The target was an archaeal PIN domain-containing protein, with this sequence: MTPELLYKRQKWVEPYRFLEKVKSGNIRGYVLQFAVHGISAILARPDLVEAFLSEIATWRGLEIVKSNMEEEIEAARAAAKVGLDFDDGLHYYYAKKLGVPIVSFDKDFDKTDLKRLEPGEVVGG

The starting minibinder had this sequence: NKLAANANGAGGGAGHHYLIQFSKEGVGNIKSKREKAYKKLKKLIKKSKKSKKEKKKLKKVARAYAMRIATAPDGTMEKKMLKKFRKLL

Here is the predicted structure of the unmutated complex.
């Protein structure tokens, strides 16, 4: 096995190990309903979406965070102020509202006052 | 109510609360793994002597099993789920 292939395999294992902790309830993971809809768009097929939603519904530590129009307007304003796009801005807004760090590979959060962790930092710690 | 609990800053258990942002690449990886796993399960159903009605029910189970495989760390979950699925045939 080449070093490059081994490195790539290790990189992808950590996100799945993090998700295992959410599945078991050892970690409480919040996911925006906005983001779930984005995932559904990537999956596209209704049968894939059904399977995905049915699976994550069994995850003991998962909580879906719903938004309303007023909160999304506030999130858009916050995004503009800190220099994030709307997707990141919505995540930033709710992470701040919930008082929790974000788990994400997106370094754009590092310019903000939000604490960002990668999955490996959570499961390694 | 859950927000109020988080605002109280509870100890060790509360320190494991995170907002999760999924990446497009990560979702694509899950999609790919699921398709591969589902193909294996469909092949087992096709080879079985189950009725058309039973095969339709088994395909629904296979979709769920495939997604369970796709969202798990490598290898071990696939072996476990394939073993359990074969018992249904």
């Amino acid at each position: 096995m080449t070093p490059e292939l081994l490195y790539k395999r290790q990189k992808w294992v950590e996100p799945y190990r993090f998700l295992e902790k959410v599945k078991s309830g050892n970690i409480r993971g919040y996911v925006l309903q906005f983001a779930v809809h984005g995932i559904s768009a990537i999956l596209a097929r209704p049968d894939l979406v059904e399977a995905f939603l049915s699976e994550i519904a069994t995850w003991r530590g998962l909580e879906i965070v719903k938004s309303n129009m007023e909160e999304e307007i506030e999130a858009a304003r916050a995004a503009a102020k800190v220099g994030l796009d709307f997707d990141d801005g919505l995540h930033y807004y709710y992470a701040k509202k919930l008082g929790v760090p974000i788990v994400s590979f997106d370094k754009d959060f590092d310019k903000t006052d939000l604490k960002r962790l990668e999955p490996g930092e959570v499961v390694g710690g | 109510n859950k927000l109020a609990a988080n605002a109280n800053g509870a100890g060790g258990g509360a320190g494991h609360h995170y907002l999760i942002q999924f990446s497009k690449e990560g979702v694509g990886n899950i999609k790919s793994k699921r398709e591969k796993a589902y193909k294996k399960l469909k092949k087992l159903i096709k080879k079985s002597k189950k009725s058309k009605k039973e095969k339709k029910k088994l395909k629904k189970v296979a979709r769920a099993y495939a997604m369970r495989i796709a969202t798990a760390p490598d290898g071990t979950m696939e072996k476990k789920m394939l073993k359990k699925f074969r018992k249904l045939l």

Every structure and binding outcome here came from computational prediction, and none was measured.

The first mutant carried K2N, in the binder's first helix, where the lysine had no lasting contact with the target. It was predicted to engage the target about as strongly as the starting design. The asparagine made no steady contact either, which probably explained the tie, and K2 stayed.

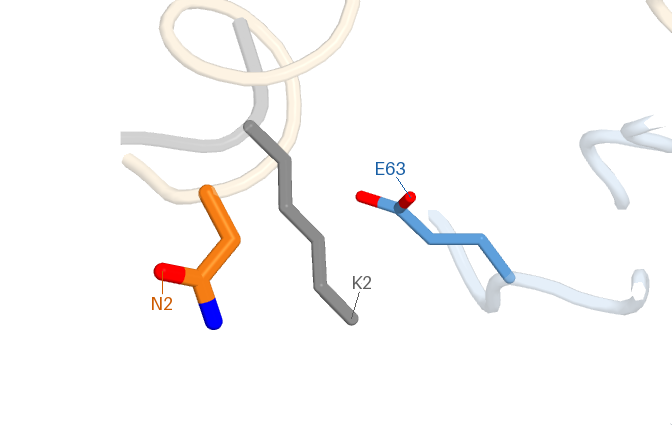
K2N with target E63, showing the old side chain in gray, the new one in orange and the target in blue. Each close-up shows one of several predicted models, with close polar atoms joined by dashes; only those that persist from model to model count as bonds in the text.

I20Q changed the binder's strand, where the isoleucine lay against target F18, G29 and V31 and its backbone hydrogen-bonded to Y30. With this substitution, the binder was expected to grip far more loosely than the starting design. It could not be placed reliably on the target, plausibly because burying a polar amide in that greasy patch was costly. I20 was retained.

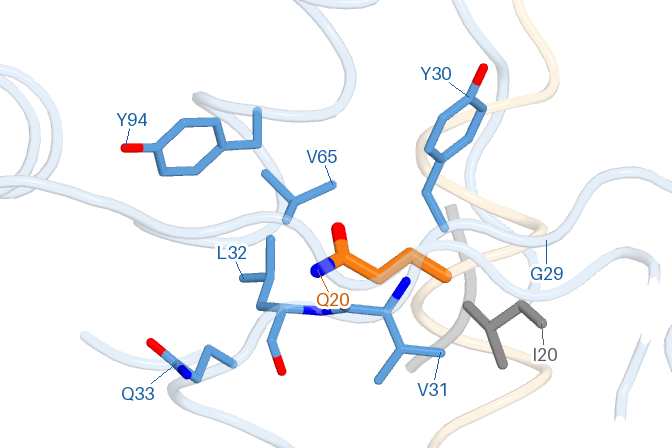
I20Q laid onto the earlier pose, with target G29, Y30 and V31.

T71I, in the third helix, removed a threonine that touched target W59 and hydrogen-bonded to K23 through side chain and backbone. Predicted binding stayed about the same. The binder shifted, bringing the isoleucine against target F52 and E55, and binder M67 against target L43 and L48. That packing may have offset the lost bonds, but the substitution was not kept.

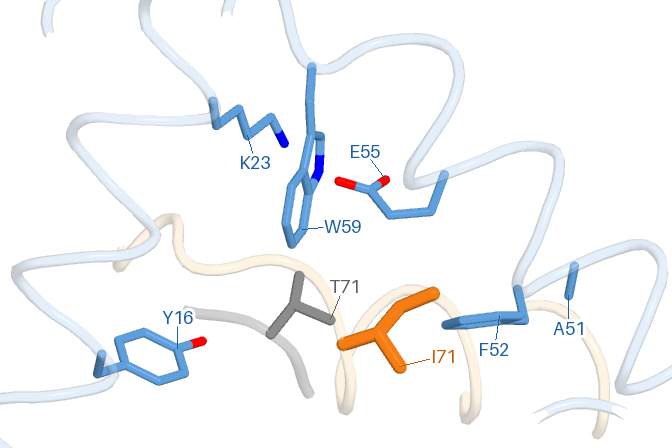
T71I with target K23, F52, E55 and W59.

N6W replaced a first-helix asparagine that only grazed target L98. The result was a strongly destabilized complex in the prediction, so it was dropped. With no trustworthy pose, the cause was uncertain, though there may have been too little room for tryptophan.

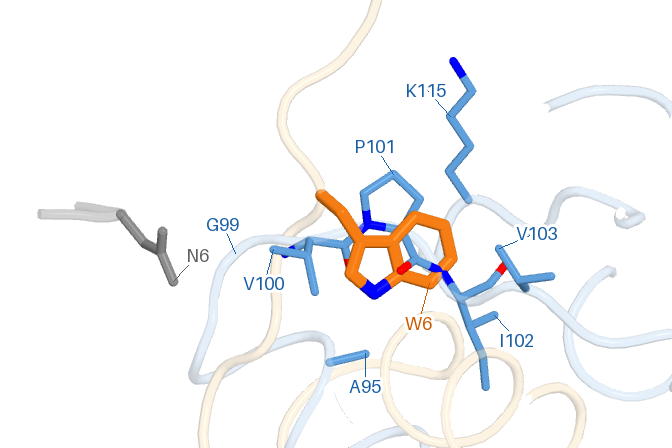
N6W laid onto the earlier pose, with target A95, V100 and P101.

K24Y altered a second-helix lysine that rested on target I42. This mutant was predicted to engage the target less strongly than the starting design, still the best design so far. Its placement was too uncertain for contacts to explain the loss, and K24 stayed.

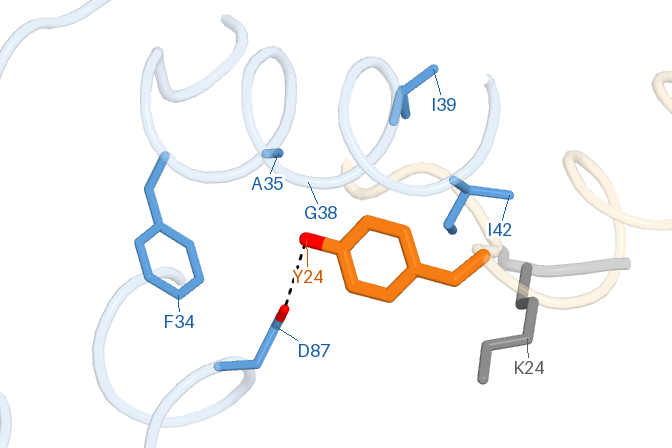
K24Y with target G38, I39 and I42.

D74W fell in the loop after the third helix, where the aspartate had no regular partner on the target. The modelled grip loosened, and the substitution was discarded. No dependable pose emerged; perhaps exchanging a small charged residue for a bulky ring disturbed the loop.

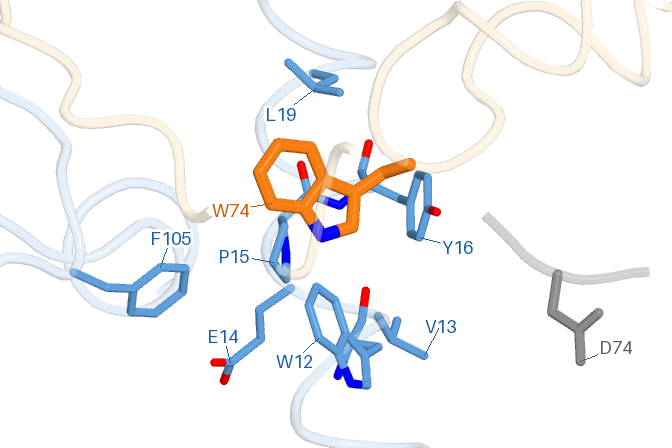
D74W laid onto the earlier pose, with target W12, P15 and Y16.

G26F replaced a second-helix glycine that just brushed target W12. Predicted binding improved greatly. The new ring nestled against W12, P15, Y16 and L19 on a target helix, probably covering a hydrophobic surface that glycine had left open. Binder K33 also reached target Y16, and binder R34 formed a salt bridge with target D47. This became the best design so far.

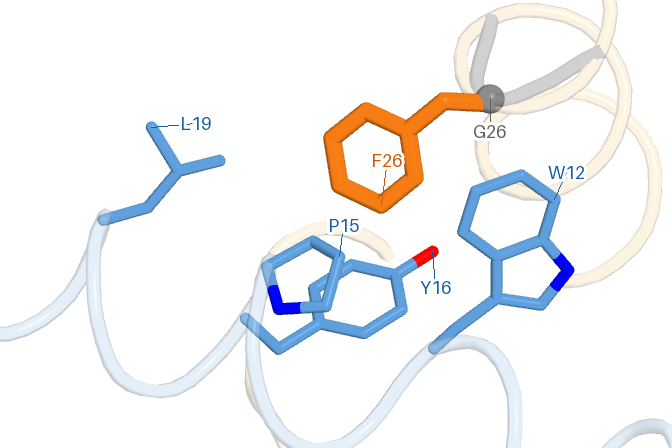
G26F with target W12, P15, Y16 and L19.

On that background came Q21F, just past the binder's strand. The glutamine hydrogen-bonded to target D88 and S104, touched H91 and F109, and paired its backbone with V103. Computed stability was essentially unchanged. Phenylalanine kept the backbone bond and leaned on target H91 and S104, but gave up the side-chain bonds. Gains elsewhere, including a salt bridge from binder D74 to target R9, may have balanced the losses. Q21 stayed.

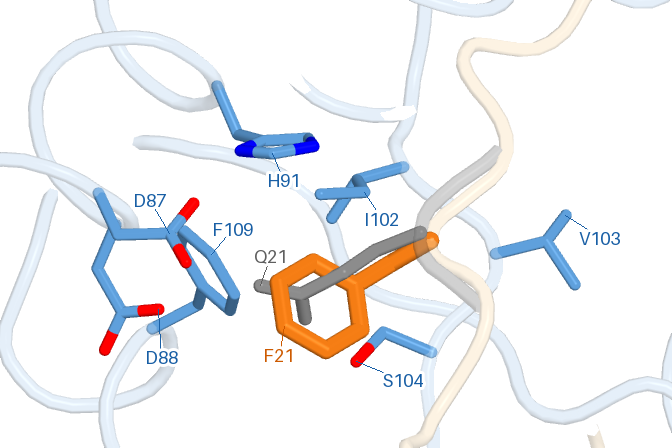
Q21F with target D88, H91, S104 and F109.

G28N changed a second-helix glycine that had no consistent target contact. This mutant was predicted to engage the target more strongly than the best design so far, and was carried forward. The asparagine merely skimmed target I42. Elsewhere, binder R63 met target D47 and the backbone of binder A70 bonded to target Y16, while other contacts with target Y16 and K23 faded. These changes offered no clear explanation, though replacing a flexible glycine may have steadied the helix.

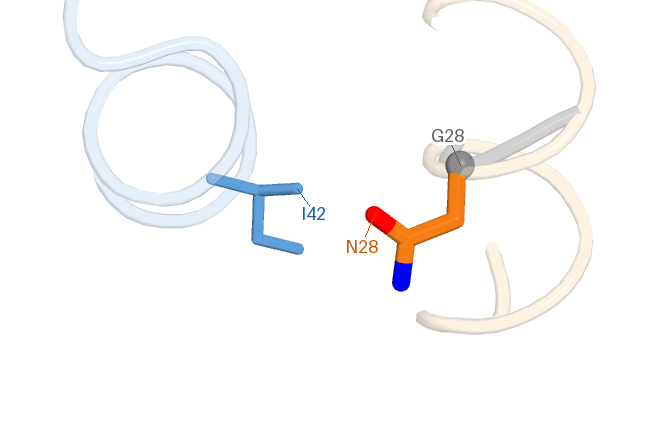
G28N with target I42.

Further along that helix, R34Y replaced an arginine that touched target L48 and sat close to the positive charge of target R45. The binder was now expected to grip more tightly than the best design so far. Tyrosine preserved the L48 contact, likely while relieving charge repulsion, and binder I30 and K33 settled back against target Y16. R34Y joined G26F and G28N.

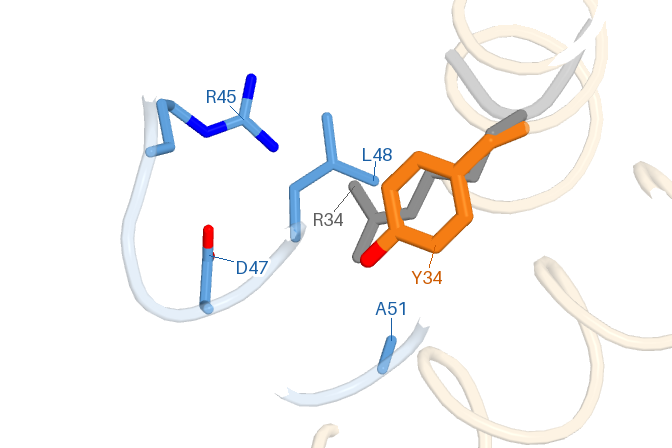
R34Y with target R45, D47 and L48.

M67I changed a third-helix methionine lying across target A51, F52 and E55. Predicted binding remained level with the best design so far. Isoleucine touched the same residues, suggesting that either hydrophobic shape suited this surface, and M67 was retained.

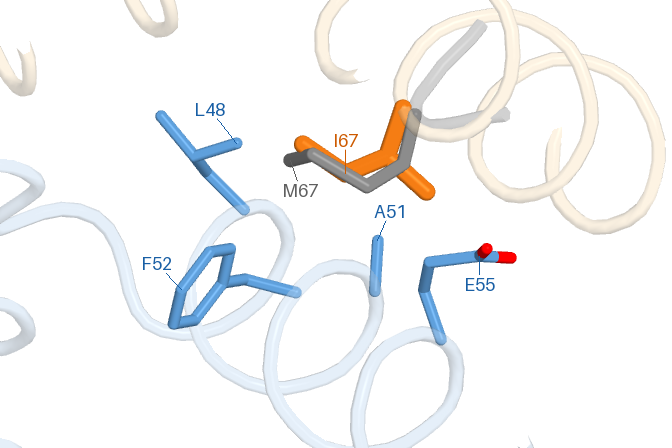
M67I with target A51, F52 and E55.

Back on the strand, H17I replaced a histidine that leaned on target R28. This left the modelled complex about as stable as before. Isoleucine additionally reached target Y30 and V100, while binder F22 lost touch with target V31, so the effects may have cancelled. It was not adopted.

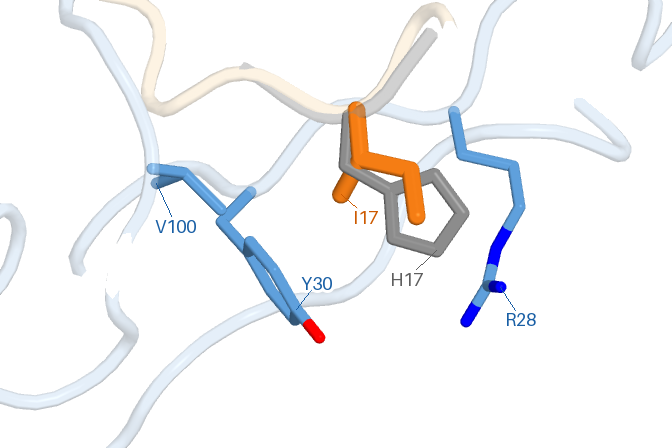
H17I with target R28, Y30 and V100.

E35D shortened a second-helix glutamate that formed a salt bridge with target R45. The mutant was predicted to engage about as strongly as the best design so far. Aspartate preserved the bridge, probably the feature that mattered, although binder K31 now lay near the like charge of R45. E35 stayed.

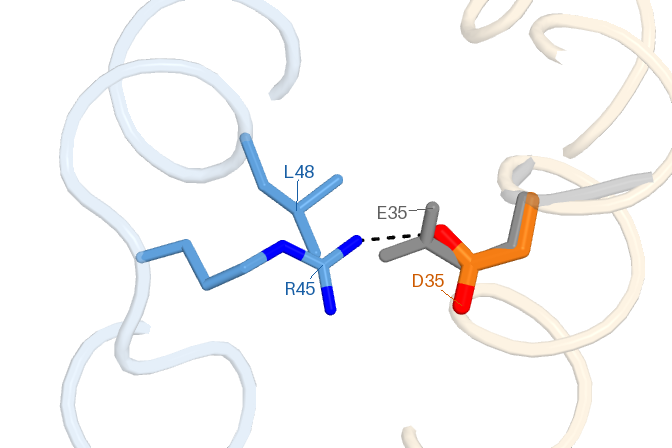
E35D with target R45 and L48.

In the same helix, N29L removed an asparagine that touched target W12 and hydrogen-bonded to Y16. The expected grip hardly changed. Leucine lay against both rings, and binder K33 switched from packing against Y16 to hydrogen-bonding with it, perhaps compensating for the missing bond and for packing lost at binder F22 and I30. N29 was kept.

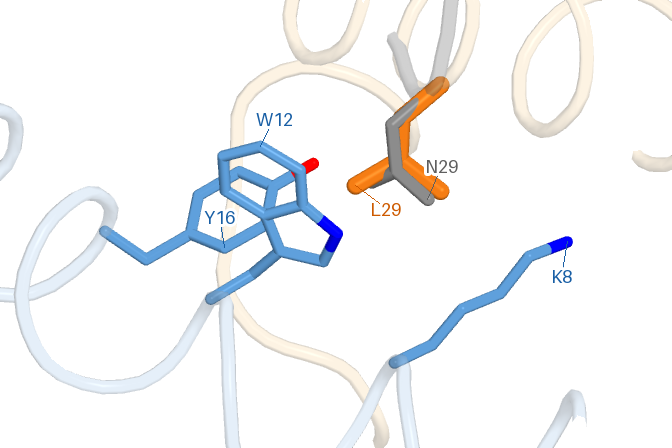
N29L with target K8, W12 and Y16.

T71Q revisited the third-helix threonine, which in this background touched target W59 and again bonded to K23 through both side chain and backbone. Predicted binding weakened, so T71 stayed. Glutamine held the backbone bond and the W59 contact but lost the side-chain bond. Since isoleucine had been tolerated earlier without that bond, the likely problem was losing it with no new packing in return.

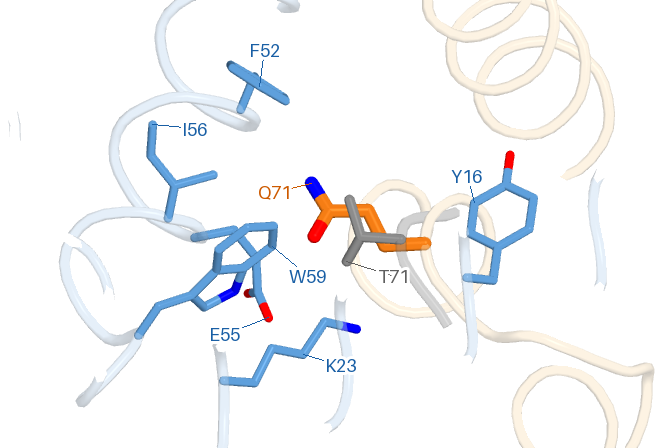
T71Q with target K23 and W59.

S23F, in the loop before the second helix, replaced a serine in only glancing contact with target W12. It greatly destabilized the predicted complex and was rejected. The new ring sat among target L19, V31, I39, F52 and W59, but binder F22 gave up V31 and I39 and met P15 instead. Binder E25 also lost its salt bridge to target K11. The ring apparently competed with its neighbour for one pocket, distorting the loop.

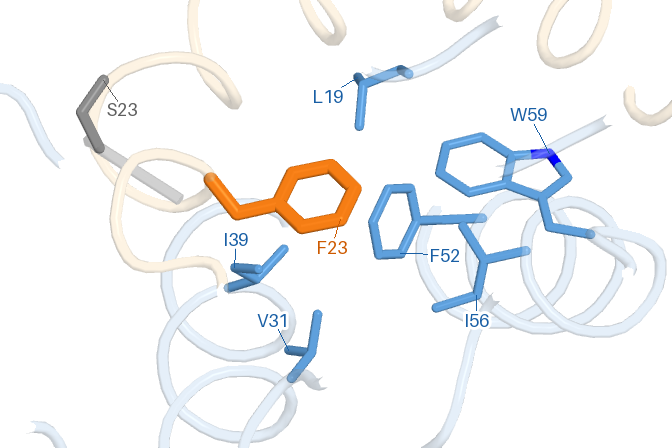
S23F with target L19, V31, I39, F52 and W59, the old binder laid onto the new pose.

F22W enlarged that neighbour, whose ring contacted target L19, V31 and I39. This mutant was predicted to engage about as strongly as the best design so far. Tryptophan kept those partners and extended to target F52 and W59. The contacts did not explain why the extra reach brought no benefit, and F22 stayed.

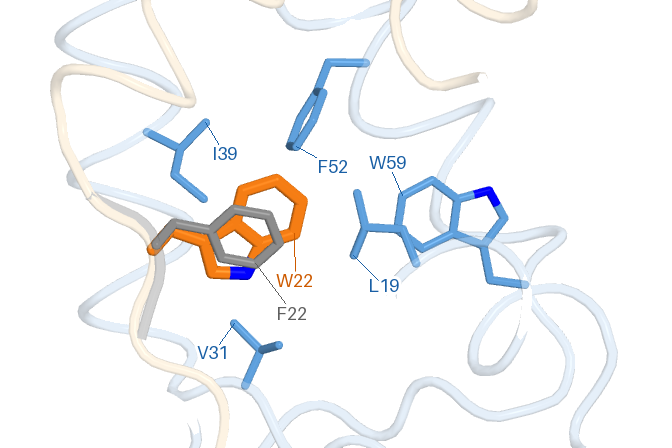
F22W with target L19, V31, I39, F52 and W59.

A10G trimmed a binder loop alanine with no persistent target contact. The modelled grip was about as tight as before. Glycine also stayed clear of the target, so the methyl group probably mattered little, and the substitution was left out.

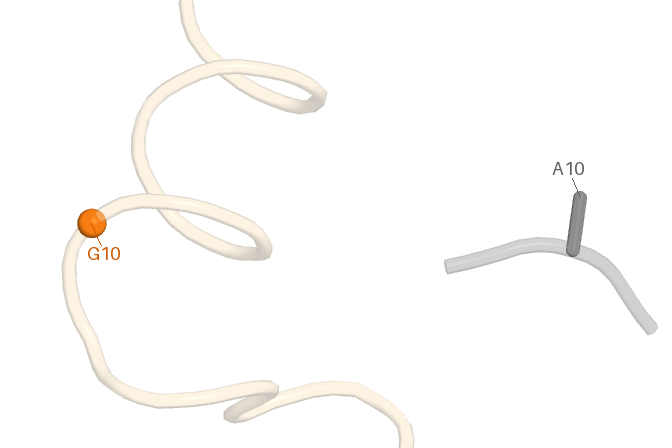
A10G, the old binder laid onto the new pose, with no target residue near enough to draw.

The best design overall carried G26F/G28N/R34Y and was predicted to bind far better than the start. Its sequence was: NKLAANANGAGGGAGHHYLIQFSKEFVNNIKSKYEKAYKKLKKLIKKSKKSKKEKKKLKKVARAYAMRIATAPDGTMEKKMLKKFRKLL

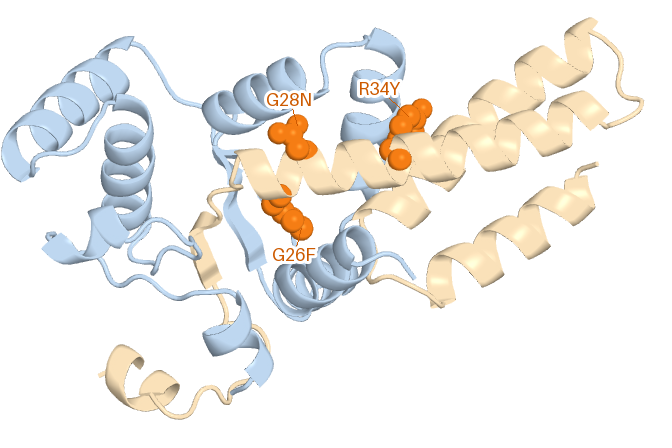
The final complex, with the target pale blue, the binder pale orange and the G26F/G28N/R34Y side chains as orange spheres.

Taken together, the predictions favored a binder whose residues 16 to 21 paired their backbone with target R28, Y30, P101 and V103, with hydrophobic packing from binder Y18, L19 and I20. An aromatic ring at binder position 22 suited the pocket around target V31 and I39. The largest gain came from phenylalanine at 26, against target W12, P15, Y16 and L19. The predictions also preferred asparagine to glycine at 28, and neutral tyrosine to arginine at 34, near target R45. Either acid served at 35, and methionine or isoleucine at 67, while 71 accepted a hydrogen-bonding threonine or a repacked isoleucine.

They disfavored glutamine at binder positions 20 and 71, and the bulky aromatics tried at 6, 23, 24 and 74. Extra contacts alone did not ensure better predicted binding: an added ring appeared to help where it covered open hydrophobic surface without displacing a neighbour already seated there.